Interviewer: The target is a SirA-like two-component response regulator from Candidatus Kinetoplastibacterium: MEKEKFDKNSNDDMHYYDDILDVTKLSCPIPILNTKKALSKMDSGKILRITISSNVDSLNDFIIFAKQTGNSIVLKEKYKENGLEYTVIYIRRR

The starting nanobody, numbered sequentially along its chain, is: QVQLVETGGGLVQPGGSLRLSCTASGFTLGDYNVTWYRQAPGKQRELVAVIIRIPSRTNYTDSVRGRFTISRDNTKNMVYLQMNSLKPEDTAVYYCNVPVLDSWGQGTQVTVSS

How does it sit?

Designer: Every structure and binding outcome here is computed, with nothing measured. Binder N33, T35, V50 and P99 gather around target I20, while framework Y37 hydrogen-bonds to target D19. CDR1 lies against target K25, and CDR2 reaches across the target's strands to Y79 and Y86.

Interviewer: In the binder, CDR1's N33 touches target I20, while CDR2's R53 salt-bridges target D22 and hydrogen-bonds to T24. Would it bind better or worse after N33->Q/R53->L?

Designer: Neither, it should be similar. L53 only grazes target D22, but the longer Q33 reaches it, and binder D31 gains a backbone hydrogen bond to target K25, perhaps compensating. The starting design stays.

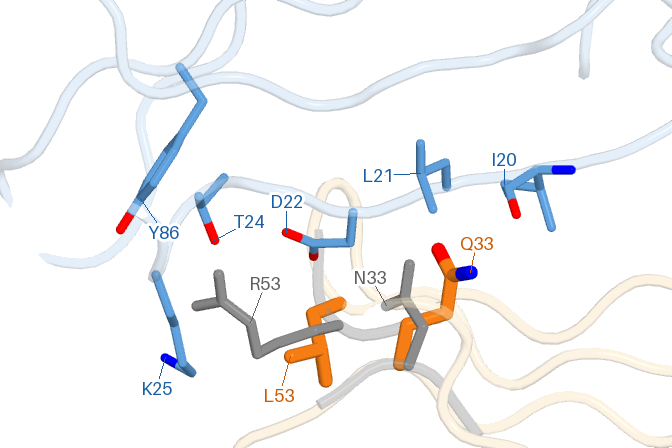
N33->Q/R53->L near target I20, D22 and T24, with old side chains gray, new ones orange and target residues blue. In every panel, a dashed line is a polar contact in that particular model; the description keeps to bonds found in a majority of the models.

Interviewer: Also in CDR2, R57 rests against target M14. Is R53->T/R57->T an upgrade?

Designer: No, a large predicted downgrade, with no reliable placement on the target. Threonine is probably too short to replace either arginine's contacts.

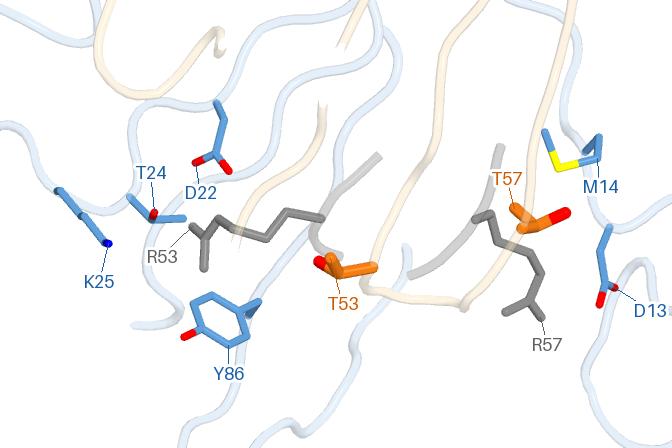
R53->T/R57->T near target M14, D22 and T24.

Interviewer: CDR2's I52 touches target M14 and Y17, and P55 touches M14 and Y79. Which way does I52->V/P55->T shift affinity?

Designer: Downward; it likely drops sharply, and no convincing complex emerges. Less hydrophobic bulk or a loop loosened by losing proline could be responsible.

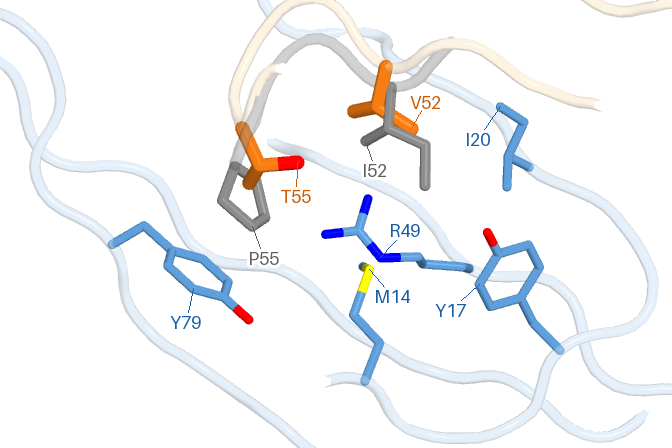
I52->V/P55->T laid onto the earlier pose, near target M14, Y17 and Y79.

Interviewer: Binder I54 meets target T51, Y79 and Y86, with a backbone hydrogen bond to R49. CDR3's D102 salt-bridges target K37 and K41. Better or worse after I54->V/D102->P?

Designer: Better, by prediction, so this becomes the current lead. V54 keeps those contacts, while P102 has no steady partner. The pose shifts, bringing framework L47 against target Y17 and D18. That fit may outweigh the lost salt bridges, though neither mutation can take sole credit.

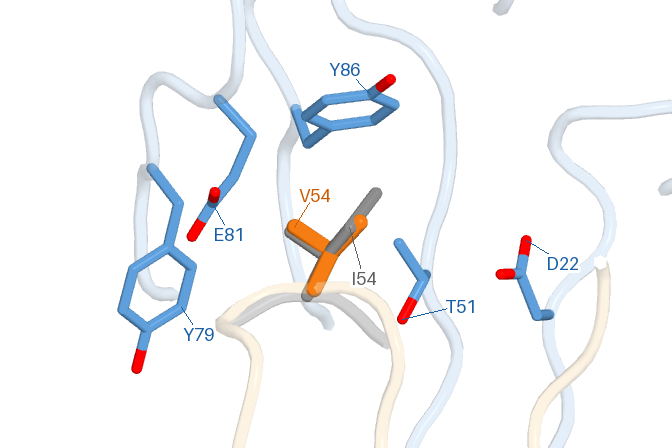
I54->V near target T51, Y79 and Y86.

Interviewer: Binder R53 still holds target D22, and V54 bonds to R49. Is R53->K/V54->P an upgrade over the current lead?

Designer: No, it's predicted to be far weaker, without a dependable pose. Lysine offers fewer hydrogen bonds than arginine, and proline lacks a backbone NH and may distort the loop.

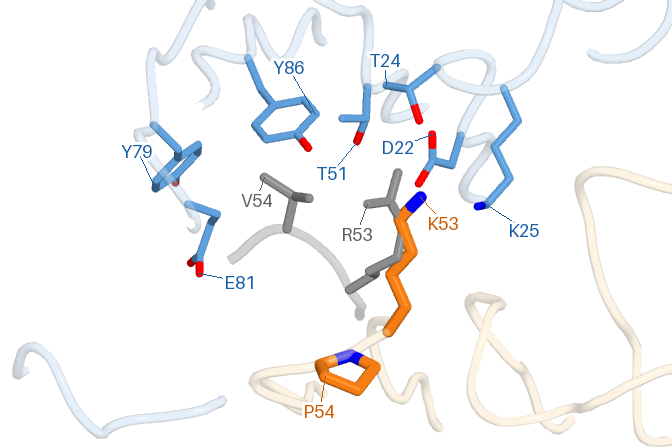
R53->K/V54->P laid onto the earlier pose, near target D22, T24 and Y86.

Interviewer: Binder I52 now just brushes target Y17 and R49, while CDR2's N59 touches N11 and hydrogen-bonds to Y17. Which way does affinity go with I52->W/N59->I?

Designer: Likely far downward; the docking becomes uncertain. Tryptophan may be too bulky, and isoleucine's side chain cannot hydrogen-bond.

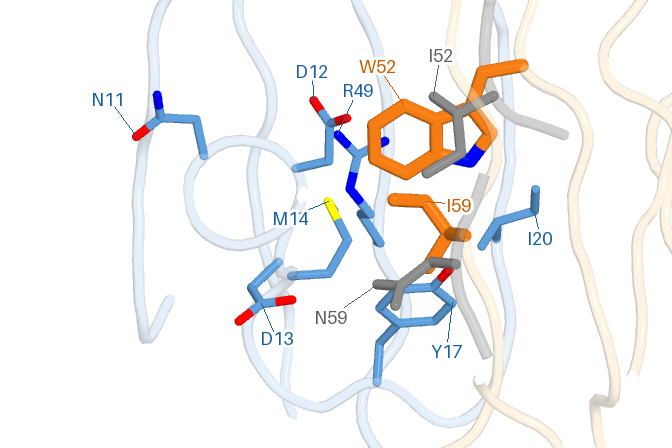
I52->W/N59->I near target N11, Y17 and R49.

Interviewer: CDR1's D31 skims target K25. Better or worse after D31->I/R53->L, which also replaces the arginine at target D22?

Designer: Much worse, apparently, with no trustworthy pose. Both charges that complement this patch disappear. L53 is tolerated alongside Q33 in the starting design, so its cost seems to depend on context.

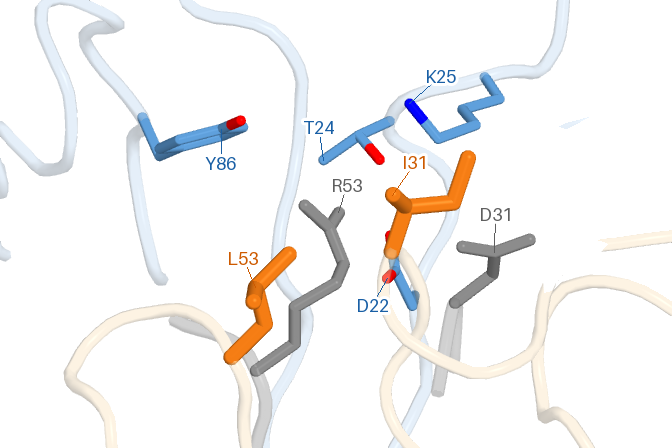
D31->I/R53->L near target D22, T24 and K25.

Interviewer: In CDR1, Y32 lightly touches target K25 and T35 sits against I20. Is Y32->K/T35->L an upgrade?

Designer: No, a steep predicted downgrade that leaves the pose unresolved. Lysine could repel target K25, and leucine could crowd I20.

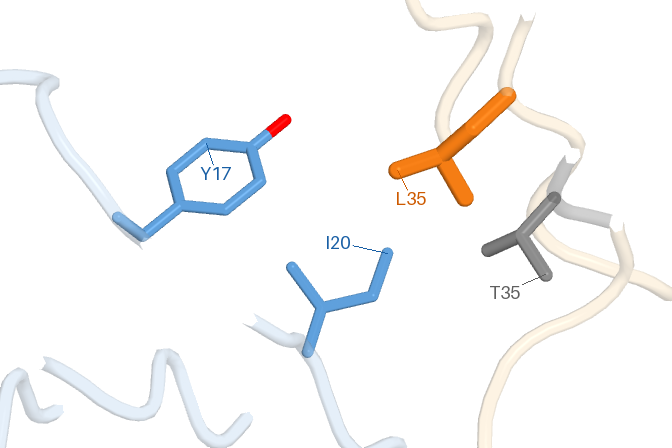
T35->L near target Y17 and I20.

Interviewer: Take binder Y32, beside target K25, and V54, against Y79 and Y86. Predict the direction for Y32->N/V54->A.

Designer: Downward; affinity likely falls a long way, and the binder finds no clear position. Both side chains shrink, and alanine may cover those tyrosines too poorly.

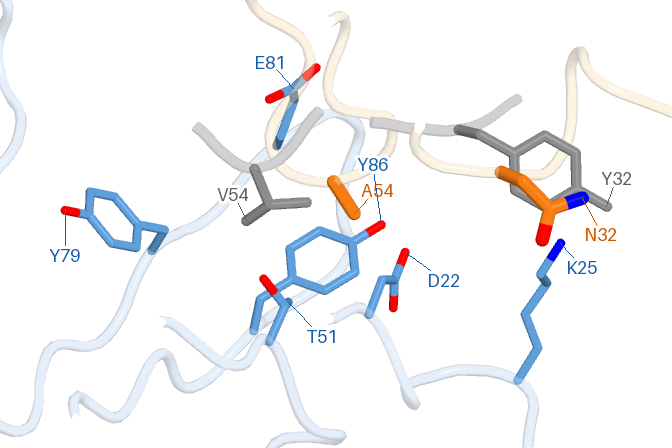
Y32->N/V54->A near target K25, Y79 and Y86.

Interviewer: Binder N33 still touches target I20. Better or worse after N33->D alone?

Designer: Better, in the prediction, and it joins the current lead. D33 keeps I20, the pose shifts, and CDR3's V100 gains target D22 while binder L47 leaves Y17 and D18. The contacts don't readily explain the gain, since D33 sits near the like-charged target D22.

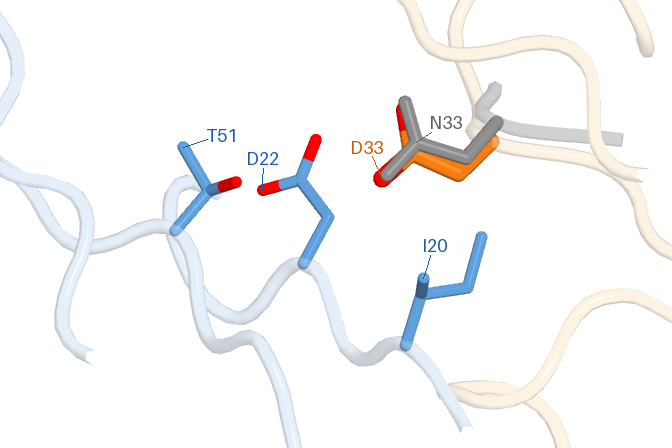
N33->D near target I20 and D22.

Interviewer: Binder V54 now touches target Y79, E81 and Y86, still bonding to R49. Is V54->M an upgrade?

Designer: No, it's a predicted downgrade. The pose moves, and M54 meets target T24 and Y86 but loses Y79 and the R49 bond. A long, flexible side chain seems to seat the loop less well than a compact, branched one.

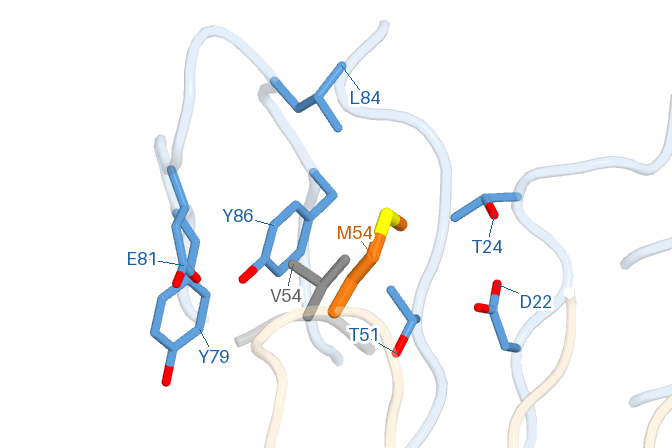
V54->M near target T24, Y79 and Y86.

Interviewer: Binder D33 touches target I20, and R53 holds D22 and T24. Which way does D33->N/R53->K shift affinity?

Designer: Downward; it likely drops. N33 keeps I20, but in a shifted pose K53 merely grazes target E81. Positive charge alone apparently doesn't preserve the salt bridge, and undoing the favorable D33 probably costs something too.

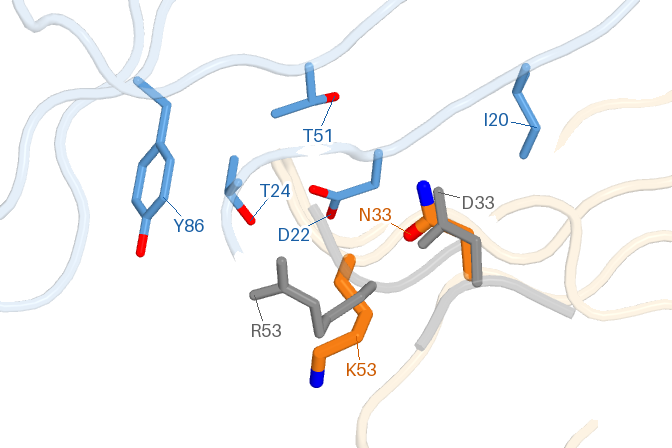
D33->N/R53->K near target I20, D22 and T24.

Interviewer: Binder D33 and T35 both touch target I20. Better or worse after D33->T/T35->V?

Designer: Far worse, apparently. T33 gains a hydrogen bond to target D22, but V35 hardly reaches I20, and binder V54 loses target Y79 and its R49 bond. One new bond seems a poor trade for unsettling CDR2.

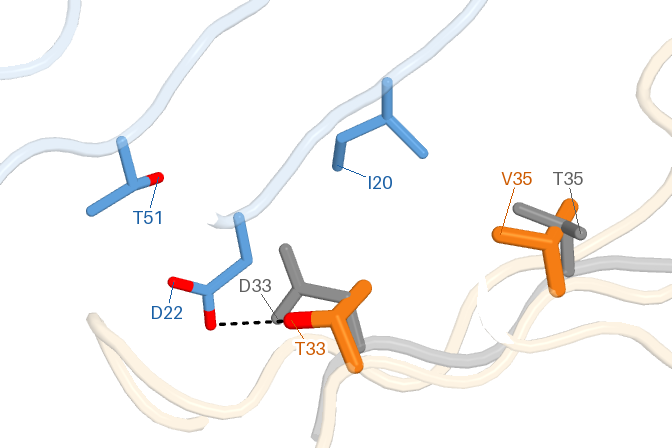
D33->T/T35->V near target I20 and D22.

Interviewer: Binder Y32 lies against target K25, and I52 against R49. Is Y32->E/I52->L an upgrade?

Designer: Yes, a predicted upgrade, and the current lead takes both. Binder E32 and D31 now each salt-bridge target K25, while L52 keeps R49 and adds I20. Charge pairing and hydrophobic packing may both help, but their shares can't be separated.

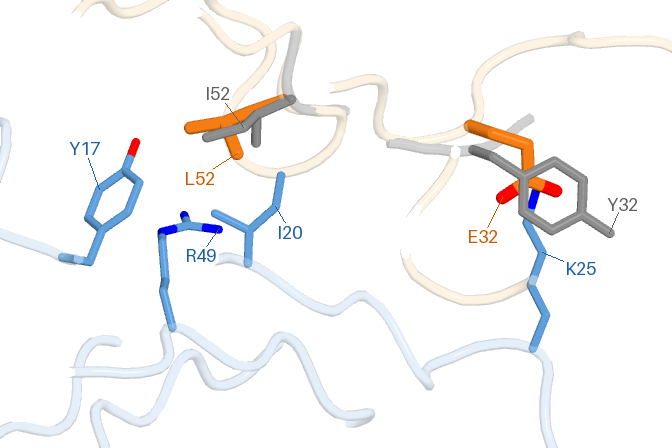
Y32->E/I52->L near target I20, K25 and R49.

Interviewer: Binder V54 touches target T51, Y79 and Y86 and bonds to R49. Predict the direction for V54->I.

Designer: Neither; affinity is likely about unchanged, so valine stays. I54 keeps those contacts and adds target E81. Either branched residue seems to fit, hinting that the earlier paired gain owes more to D102->P.

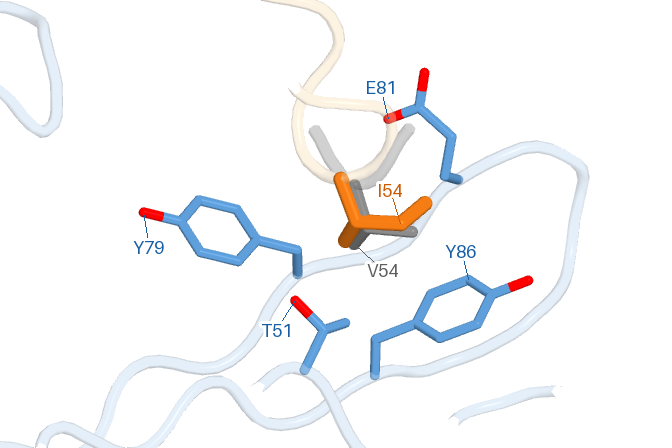
V54->I near target T51, Y79, E81 and Y86.

Interviewer: Binder L52 touches target I20 and R49, while R53 engages D22, T24 and Y86. Better or worse after L52->R/R53->T?

Designer: Much worse, by prediction. R52 salt-bridges target D13 but sits near the positive R49, and T53 scarcely reaches D22. Both salt bridges to target K25 vanish, as does the backbone bond to R49, suggesting disruption across two loops.

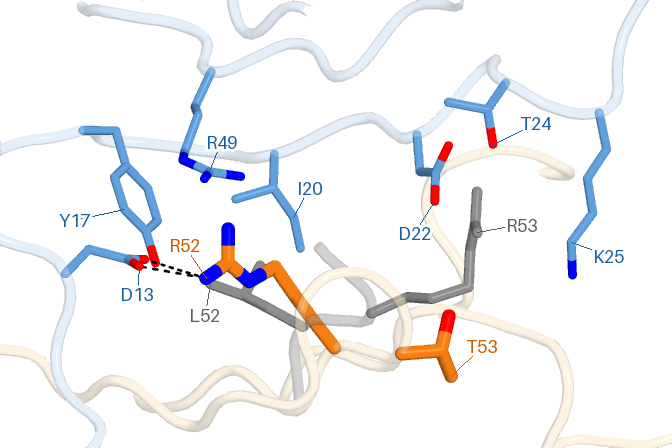
L52->R/R53->T near target D13, D22 and R49.

Interviewer: Binder T35 rests on target I20, and R57 brushes D13, M14 and Y79. Is T35->R/R57->W an upgrade?

Designer: No, a large predicted downgrade, with no credible pose. A long, charged residue probably suits I20 poorly, though the tryptophan may also interfere.

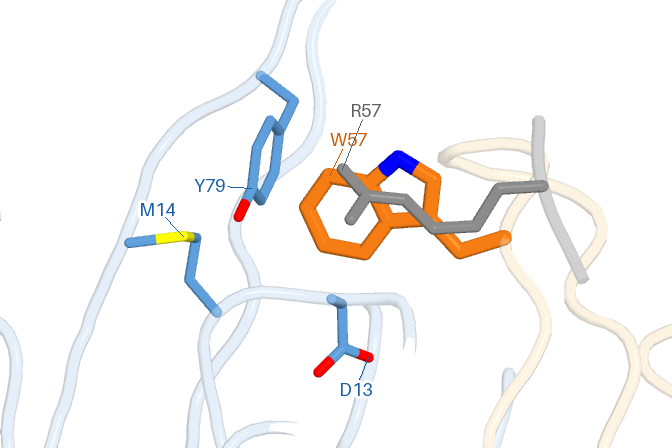
R57->W near target D13, M14 and Y79.

Interviewer: Which design comes out best overall?

Designer: The one carrying Y32->E/N33->D/I52->L/I54->V/D102->P, predicted to bind far better than the start, with a confidently modelled interface. Its sequence is: QVQLVETGGGLVQPGGSLRLSCTASGFTLGDEDVTWYRQAPGKQRELVAVILRVPSRTNYTDSVRGRFTISRDNTKNMVYLQMNSLKPEDTAVYYCNVPVLPSWGQGTQVTVSS

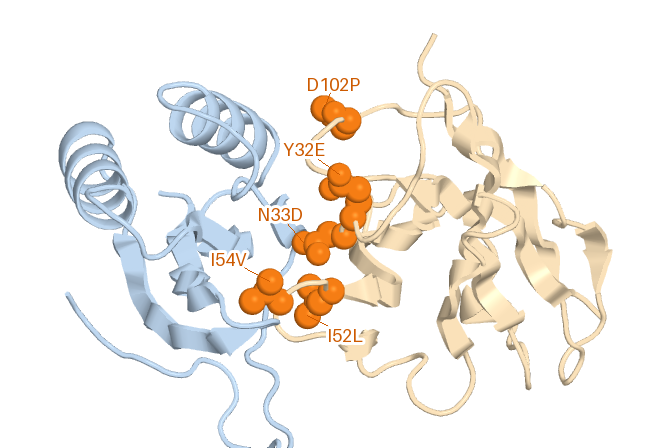
The final complex, with the target pale blue, the binder pale orange and side chains that differ from the start as orange spheres.

Interviewer: What does this target want from a binder?

Designer: The predictions favor covering target I20 with modest side chains: binder D33, T35, V50, L52 and P99. They favor acids at binder 31 and 32 facing target K25, arginine at 53 for target D22 and T24, and valine or isoleucine at 54 against the target's tyrosines, keeping the backbone bond to R49. Framework Y37 and L47 hold target Y17 to D19, while the salt bridges from binder 102 appear dispensable.

They disfavor methionine at 54. Mutants that enlarge 35, put tryptophan or arginine at 52, or replace R53 mostly fare badly too, though those warnings all rest on paired mutations.